The target was a bacterial DUF4242 domain-containing protein.

Target sequence: MAKPIYKVWFMNYKDPWYKLTTEEQNKLQKQVEESEKQVGGEYVMVCMSATEEWLAWGVVKYPDFESAQKHAENLFRMNWFDYVESKTYLGTEMPQA

Starting antibody Fv, with heavy (H:) and light (L:) chains each numbered sequentially: VH: EVQLQQSGAELVKPGASVKLSCTASGFRLKNYFLHWVKQRPEQGLEWIGRIFPSDGDTKYDPKFQGKATITADTSSNAAYLQLSSLTSEDTAVYFCARQRLTRFYWGQGTLVTVSS VL: DIVLTQSPASLAVSLGQRATISCRASESLNPMQLLGMHWYQQKPGQPPKLLIYRLLFLASGIPTRFSGSGSRTDFTLTINPVEADDVATYYCQQGASAPFAFGGGTKLEIK

Structure prediction before any mutation:
Amino acid sequence: MAKPIYKVWFMNYKDPWYKLTTEEQNKLQKQVEESEKQVGGEYVMVCMSATEEWLAWGVVKYPDFESAQKHAENLFRMNWFDYVESKTYLGTEMPQA
Amino acid sequence: EVQLQQSGAELVKPGASVKLSCTASGFRLKNYFLHWVKQRPEQGLEWIGRIFPSDGDTKYDPKFQGKATITADTSSNAAYLQLSSLTSEDTAVYFCARQRLTRFYWGQGTLVTVSS
Amino acid sequence: DIVLTQSPASLAVSLGQRATISCRASESLNPMQLLGMHWYQQKPGQPPKLLIYRLLFLASGIPTRFSGSGSRTDFTLTINPVEADDVATYYCQQGASAPFAFGGGTKLEIK
Repeated sequence: MAKPIYKVWFMNYKDPWYKLTTEEQNKLQKQVEESEKQVGGEYVMVCMSATEEWLAWGVVKYPDFESAQKHAENLFRMNWFDYVESKTYLGTEMPQA
Repeated sequence: EVQLQQSGAELVKPGASVKLSCTASGFRLKNYFLHWVKQRPEQGLEWIGRIFPSDGDTKYDPKFQGKATITADTSSNAAYLQLSSLTSEDTAVYFCARQRLTRFYWGQGTLVTVSS
Repeated sequence: DIVLTQSPASLAVSLGQRATISCRASESLNPMQLLGMHWYQQKPGQPPKLLIYRLLFLASGIPTRFSGSGSRTDFTLTINPVEADDVATYYCQQGASAPFAFGGGTKLEIK
């Protein structure tokens, strides 16, 4: 009876990201993608940002809140936020009348 | 009004060294990667390297290892490019550029002429 | 390291016609690396001027006759219609990871 959870995310790479080699960057990106797959996250959209505040934004759908939380825990464990600044919003679809 | 002001043109002899400056106004240099780019007369742009001034972290294109040294002085809000053992191949305009995310914001360039 | 190869090295186009400039990367760029793909215009004695950022978006003050496209290894700058003010050299840039790369440049002339 769990409801899907949607995450809207906005991101920039922080300065430490730009100190990484291309190989190191690719490894971190792959780990994030593996974590999304592991928790059942589904990319609804990923967008290049047209404005200068953010590099990219997107939407991920999770089976439930626990799945979204587990992905966030994986990101913290890998020190993802040392390299990425983000703003996120979690929610579920409005009930239909 | 974010600006990068580069030092004036240089005329130098082969075998000498030169140190070019790039001074920031309207922002604190320590918060941004600062890049150097070479452009030989009627030639393309070549990335030399970059520095993160707050900790001095540098990275160079392998072609410029041993040729170029990038430094910064956060107290004077400036970065520097030193070129050693100058040859005619070093005759070029040298640009500094501030990085914001992936974009470059360029200085006006400094001409270095190496003549025998 | 990513190498960018531009073609043609020079291009002559009649006023009012379409110009197409190609930039090819030595390896396939993933979608996040495309955030660092840019196009510059440079006129003699001037620094490069940003034309298109993140592959697709016009920099401030750049007219809509300029456009960018591409993916993976093949990227295109299109100028349509070409005007006299467009006489310049054009460069693509990879700025997602060091060492950063520039294409070799394409000179555009009016024939």

The structures and binding effects described here, however plausible, were computed rather than measured.

The first step, H:Arg100His, left predicted binding essentially unchanged. The arginine, in CDR-H3, had only grazed the target's Glu52 and Glu53 (target residues carry no prefix), and histidine made no lasting contact. So marginal an interaction apparently cost little to lose. The starting design remained the incumbent, the best so far.

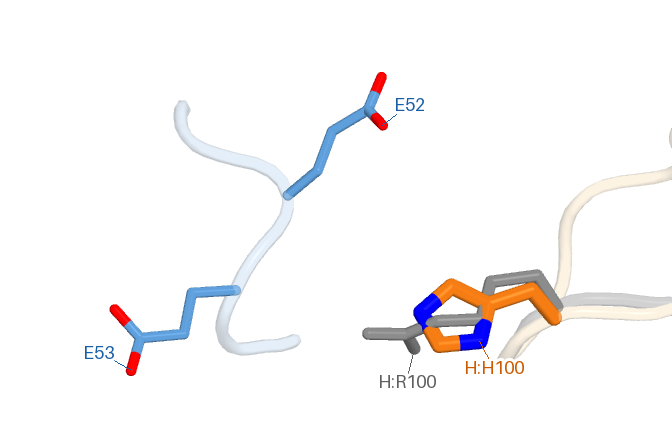
H:Arg100His is shown near Glu52 and Glu53, with the old side chain gray, the new one orange and target residues blue. In every panel, a dashed line is a polar contact in that particular model; the discussion ignores those that don't recur across predictions.

With H:Arg50Gln + L:Tyr53Phe + L:Phe57Ile, computed binding went down. Removing the hydroxyl of the framework residue L:Tyr53 eliminated its hydrogen bond to the backbone of Ala50. In CDR-L2, L:Phe57 had lain across Met48, Ser49 and Ala50, whereas isoleucine reached only Ala50. Glutamine at H:50 lost a faint contact with Lys19. New hydrogen bonds elsewhere evidently did not compensate, and the set was discarded with no single culprit identified.

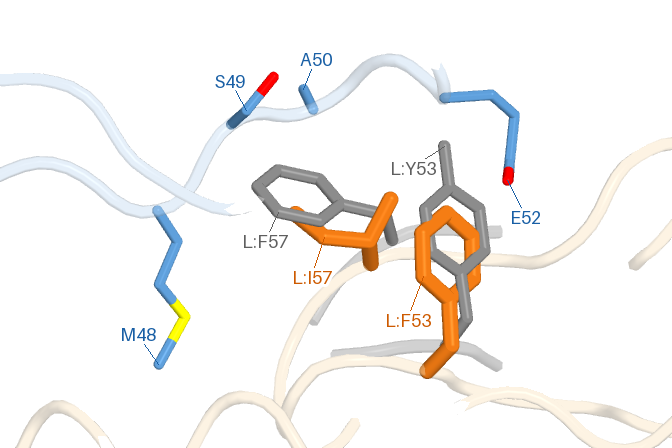
L:Phe57Ile and L:Tyr53Phe are shown with Met48, Ser49, Ala50 and Glu52.

L:Phe57Leu + L:Ala96Gly also gave lower predicted affinity and was dropped. Leucine, like isoleucine, retained only Ala50, suggesting that a branched side chain could not replace the broad face of a ring. Glycine in CDR-L3 gave up a slight contact with Gln25. In CDR-L1, L:Leu34 lost Met48, and L:Met32 traded Met11 for Trp17.

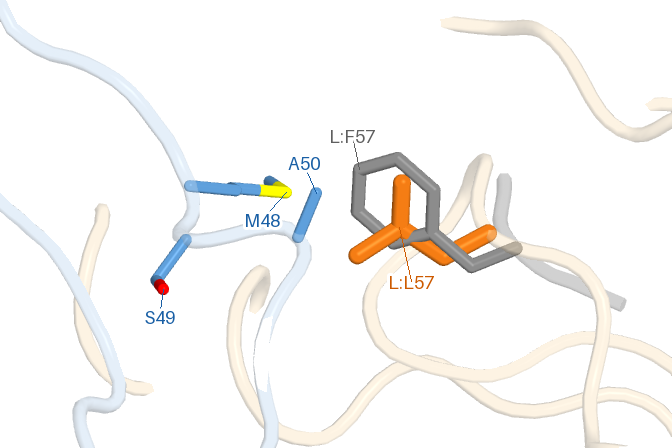
L:Phe57Leu is shown beside Met48, Ser49 and Ala50.

Predicted binding was stronger after H:Phe52Tyr + H:Thr102Ser, and this pair became the incumbent. In CDR-H2, tyrosine preserved the ring's contacts with Asp15 and Lys19 while its hydroxyl added a hydrogen bond to Asp15. Serine in CDR-H3 shed only a glancing contact with Leu55. Elsewhere, the backbone of L:Ala96 gained a hydrogen bond to Gln25, and L:Met32 left Tyr13. The added hydroxyl was a plausible source of the gain, although it was never tested alone.

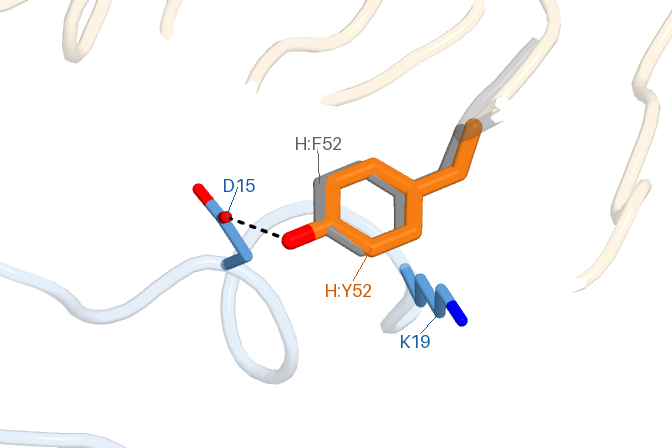
H:Phe52Tyr is shown with Asp15 and Lys19.

H:Asp57Trp was predicted to be harmful and was not kept. Both side chains rested against Lys19, and new contacts even appeared elsewhere, including a hydrogen bond from H:Arg50 to the backbone of Tyr18. The contacts therefore did not explain the decline; perhaps a bulky, neutral indole suited the lysine's surroundings less well than a small acid.

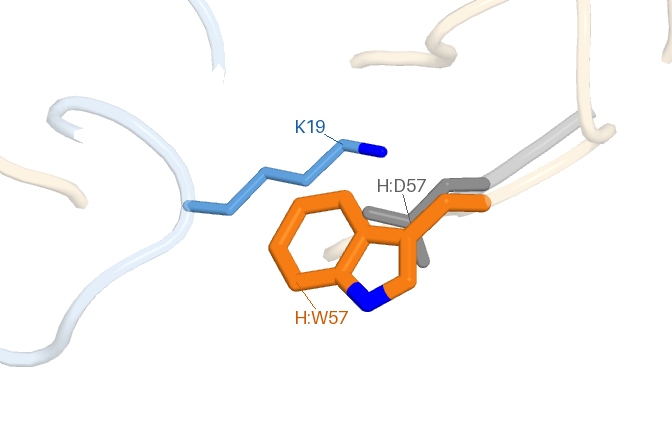
H:Asp57Trp is shown next to Lys19.

Computed binding fell with L:Gly95Asp as well, so glycine stayed. This CDR-L3 position merely brushed Tyr18 before and after. The changes lay elsewhere: L:Leu35 lost its contact with Ala56, while L:Met32 regained Tyr13. The aspartate may have disturbed the neighboring loop without finding a partner for its charge.

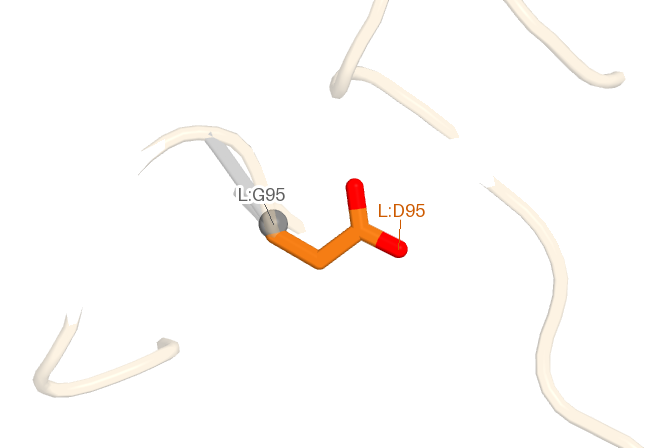
L:Gly95Asp is shown, with no target residue close enough to be drawn.

The combination H:Gln99Ala + L:Gly95Asp likewise had weaker predicted binding than the incumbent. Alanine in CDR-H3 removed a slight contact with Tyr18. L:Leu35 again lost Ala56, and the hydrogen bond between L:Ala96 and Gln25 disappeared. Since the aspartate had been unfavorable alone, this rejected pair said little about H:Gln99.

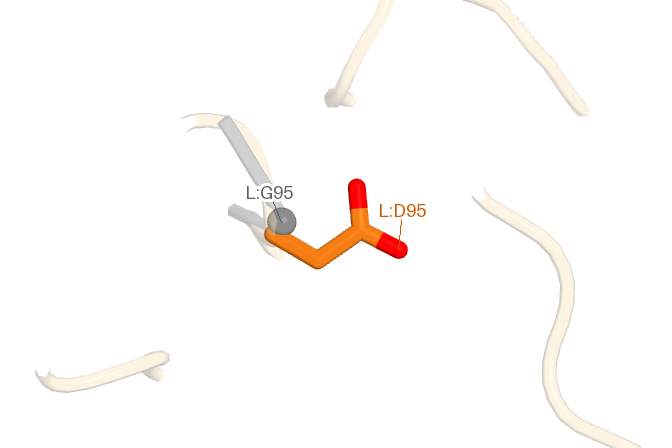
L:Gly95Asp is shown in the paired variant, without any target residue in drawing range.

H:Arg50Ala + L:Leu34Asp sent computed binding sharply down and was rejected. L:Leu34 had made a nonpolar contact with Met48, which aspartate abandoned. H:Arg50 had only skirted Tyr18 and Lys19, yet in this variant H:Phe33 lost Tyr18, and H:Tyr52 lost both Lys19 and its hydrogen bond to Asp15. The arginine may have supported these aromatic neighbors, though its effect could not be separated from that of the leucine.

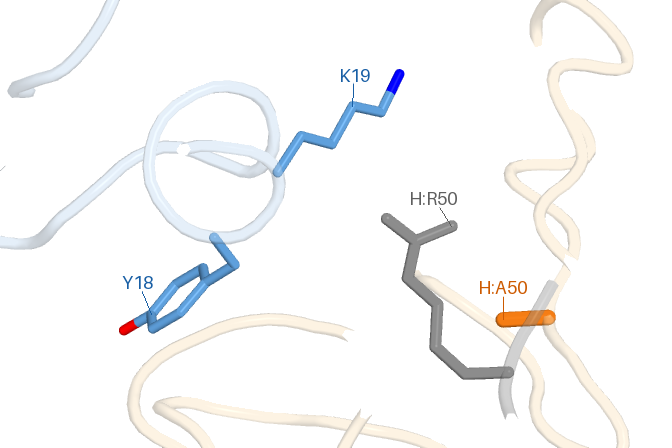
H:Arg50Ala is shown with Tyr18 and Lys19.

Predicted affinity was lower for L:Gly95Phe, which was also set aside. The ring made a real contact with Tyr18, which glycine had hardly reached, but L:Leu35 once more lost Ala56. That an acid and an aromatic residue produced the same loss suggested limited room at L:95.

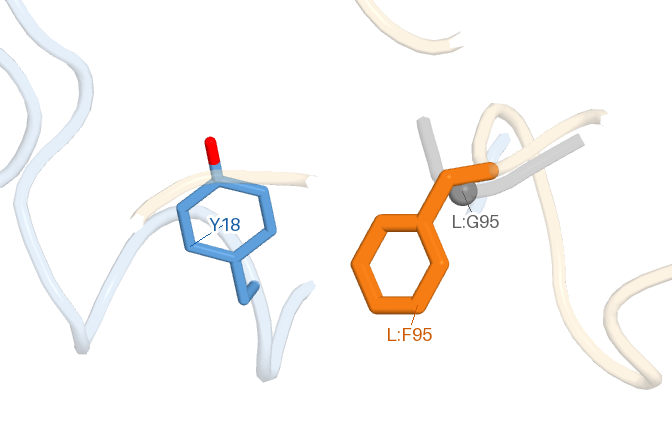
L:Gly95Phe is shown beside Tyr18.

For H:Leu101Ile + L:Leu35Lys + L:Phe57Pro, predicted binding was much weaker, and the incumbent stood. H:Leu101 in CDR-H3 had nestled against Asn12 and Leu55; isoleucine lost Leu55 and scarcely reached Asn12. Lysine at L:35 retained Met48, Leu55 and Ala56, but brought a charge to this nonpolar patch. Proline surrendered most of the L:57 contact, and the hydrogen bonds from L:Tyr53 and L:Arg54 to the backbones of Ala50 and Ser49 vanished. Any of the substitutions could have contributed.

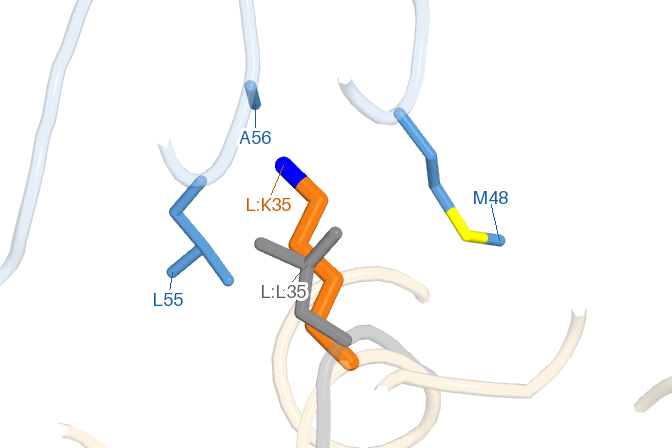
L:Leu35Lys is shown among Met48, Leu55 and Ala56.

A large drop in computed binding followed H:Tyr52Ala + H:Leu101Phe + L:Gln33Glu, and none was retained. Alanine lost the hydrogen bond to Asp15 and nearly all the contact the ring had provided. Phenylalanine at H:101 kept Asn12 and Leu55 and added a backbone hydrogen bond to Tyr18, while L:33 in CDR-L1 stayed at the fringe of Thr22 and Asn26. Removal of the tyrosine seemed the likeliest cause, although the new charge could also have mattered.

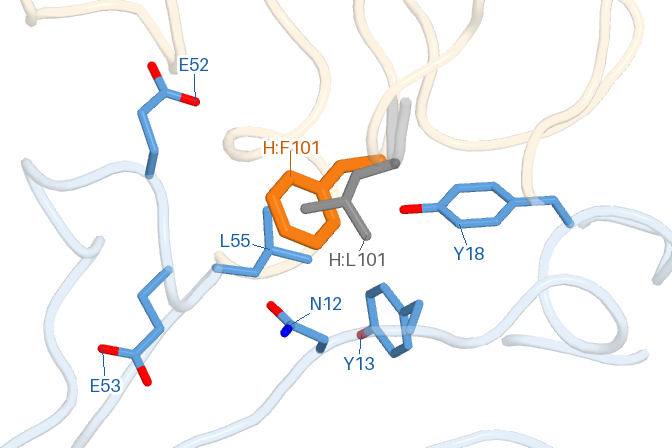
H:Leu101Phe is shown with Asn12, Tyr13, Tyr18, Glu52, Glu53 and Leu55.

H:Leu101Phe + L:Phe57Trp was predicted to be harmless but offered no clear gain, so the incumbent was unchanged. Phenylalanine again preserved the contacts with Asn12 and Leu55, making it a less likely cause of the preceding drop. Tryptophan gave up Met48 but still covered Ser49 and Ala50, and it hydrogen-bonded to the Ser49 backbone. A different aromatic residue thus appeared acceptable at L:57.

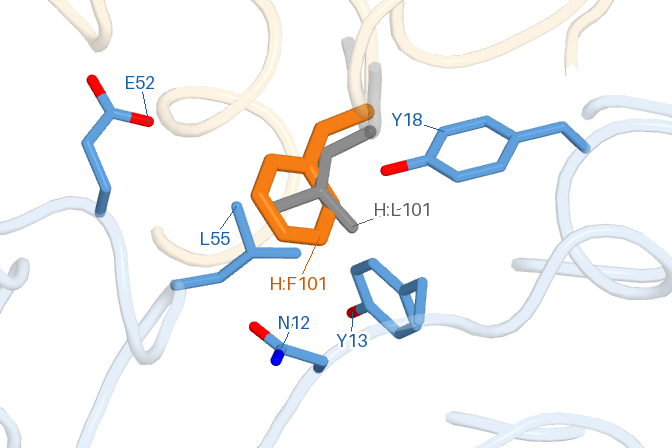
H:Leu101Phe is shown in this pairing, amid Asn12, Tyr13, Tyr18, Glu52 and Leu55.

Computed binding went up with H:Leu101Arg + L:Pro31Arg, and both were carried forward. Arginine at H:101 kept the contact with Leu55 and formed hydrogen bonds to the backbones of Glu52 and Glu53. Its long hydrocarbon stem and positive tip seemed well matched to a nonpolar residue beside an acidic loop. In CDR-L1, proline had barely reached Met48, whereas arginine lay against Val46. The gain, assignable to neither substitution alone, came despite L:Arg54 losing its hydrogen bond to the Trp54 backbone.

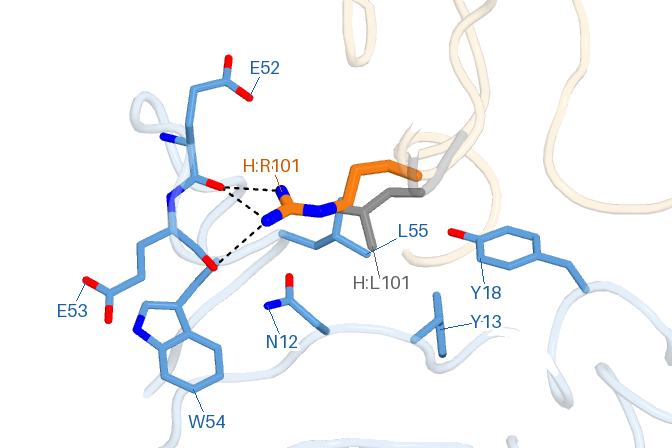
H:Leu101Arg is shown with Asn12, Tyr13, Tyr18, Glu52, Glu53, Trp54 and Leu55.

L:Met32Phe + L:Gly95Ala + L:Ala98Thr raised predicted affinity and gave a new incumbent. Methionine had contacted Met11 and Gln29; phenylalanine kept Gln29 and exchanged Met11 for Trp9 and Val46, nonpolar partners suited to a ring. Alanine at L:95 still only brushed Tyr18, but unlike the larger replacements it spared the contact between L:Leu35 and Ala56. Threonine brought L:98, in CDR-L3, just within reach of Tyr18, Leu20 and Thr22. H:Arg101 also gained Asn12, and L:Arg54 recovered its bond to Trp54. The ring was a likely contributor, but the credit belonged to the set.

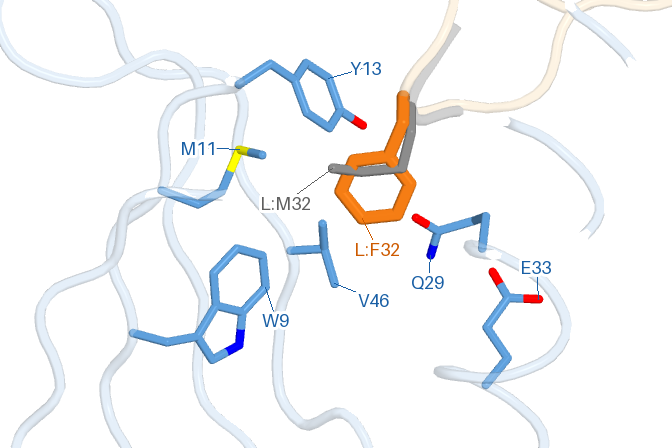
L:Met32Phe is shown with Trp9, Met11, Tyr13, Gln29, Glu33 and Val46.

H:Arg50Lys + H:Asp57Glu was predicted to be harmful and went no further. Both substitutions conserved charge, and both added an interaction: lysine hydrogen-bonded to the Tyr18 backbone, and glutamate formed a salt bridge with Lys19. These contacts left the result unexplained, a reminder that extra polar bonds need not improve a design.

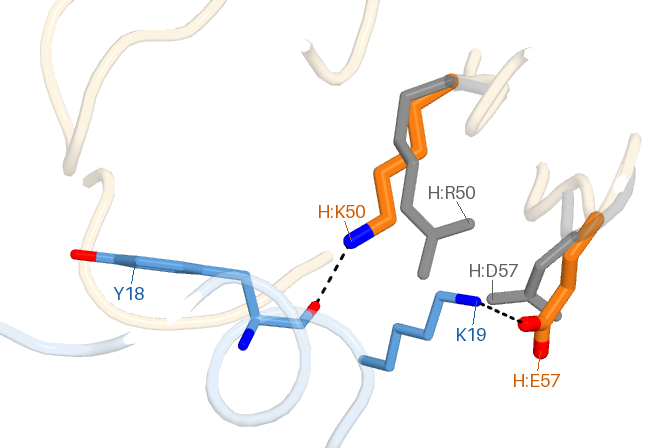
H:Asp57Glu and H:Arg50Lys are shown with Tyr18 and Lys19.

With L:Phe57Leu + L:Thr98Ala + L:Pro99Arg, predicted binding weakened and the incumbent held. Leucine again reached Ala50 but neither Met48 nor Ser49. Alanine at L:98 settled against Lys19 and made a main-chain hydrogen bond with Leu20, while L:99 had no steady partner as either proline or arginine. Elsewhere, L:Phe32 lost Val46, L:Leu35 lost Ala56, and H:Arg100 lost a salt bridge that it had by then formed with Glu52. Replacing the proline may have altered the loop, adding to the loss at L:57.

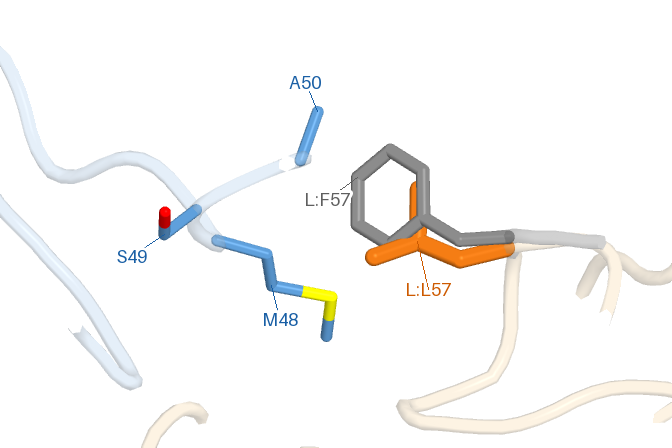
L:Phe57Leu is shown in this combination with Met48, Ser49 and Ala50.

H:Arg100Lys made no appreciable difference to computed binding, and arginine was retained. Lysine failed to keep the salt bridge with Glu52 or any other stable contact. As with histidine earlier, the position seemed tolerant, possibly because H:Arg103 also paired with Glu52.

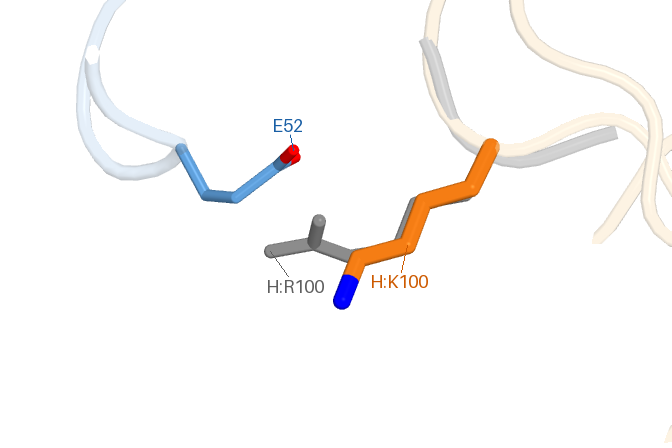
H:Arg100Lys is shown near Glu52.

Predicted affinity was higher with L:Ala96Ile, which was adopted. The backbone hydrogen bond to Gln25 persisted, and the larger side chain made no new target contact of its own. Instead, the framework residue L:Ile2 came against Thr22, and L:Gln33 gained a hydrogen bond to Asn26. The benefit was therefore probably indirect, with isoleucine helping to position its neighbors against the target's helix.

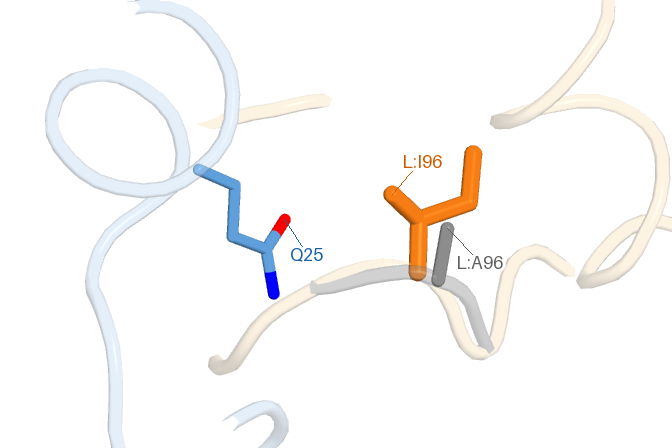
L:Ala96Ile is shown next to Gln25.

This incumbent was the best design overall, with a confidently modelled interface and much stronger predicted binding than the starting antibody. It carried H:Phe52Tyr + H:Leu101Arg + H:Thr102Ser + L:Pro31Arg + L:Met32Phe + L:Gly95Ala + L:Ala96Ile + L:Ala98Thr.

Final sequence: VH: EVQLQQSGAELVKPGASVKLSCTASGFRLKNYFLHWVKQRPEQGLEWIGRIYPSDGDTKYDPKFQGKATITADTSSNAAYLQLSSLTSEDTAVYFCARQRRSRFYWGQGTLVTVSS VL: DIVLTQSPASLAVSLGQRATISCRASESLNRFQLLGMHWYQQKPGQPPKLLIYRLLFLASGIPTRFSGSGSRTDFTLTINPVEADDVATYYCQQAISTPFAFGGGTKLEIK

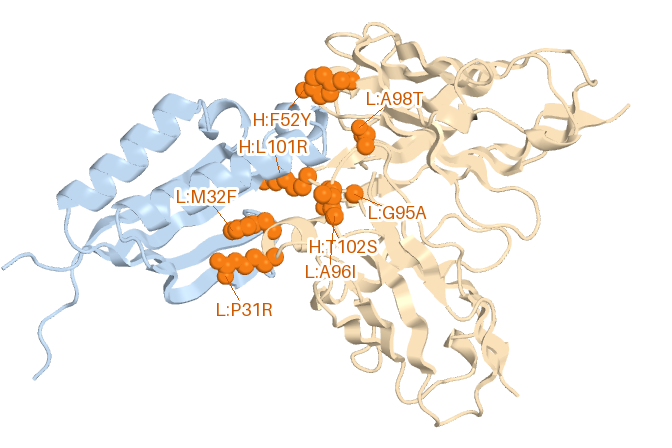
The whole final complex is shown with the target pale blue, the binder pale orange and side chains that differ from the start as orange spheres.

Taken together, the predictions favored aromatic rings at H:33 and H:52 against the target's Asp15, Tyr18 and Lys19, with a hydroxyl at H:52 to bond with Asp15 and aspartates at H:55 and H:57 beside Lys19. At the acidic loop containing Glu52 and Glu53, the favored design placed arginines at H:101 and H:103, while H:100 tolerated change.

On the target's strands, the models favored phenylalanine at L:32 against Trp9 and Val46, a long side chain at L:31 reaching Val46, and leucines at L:34 and L:35 over Met48. The stretch from Met48 to Trp54 was best served by an aromatic residue at L:57, with L:Tyr53 and L:Arg54 bonding to its backbone. Along the helix, isoleucine at L:96 accompanied hydrogen bonds to Thr22, Gln25 and Asn26 from L:Ser97, its own backbone and L:Gln33, respectively.

The predictions argued against bulk or negative charge at L:95 and against tryptophan at H:57. Less conclusively, since these substitutions came only in combinations, they disfavored removing the ring at H:52 or L:57, replacing H:Arg50, and putting charges at L:34 or L:35.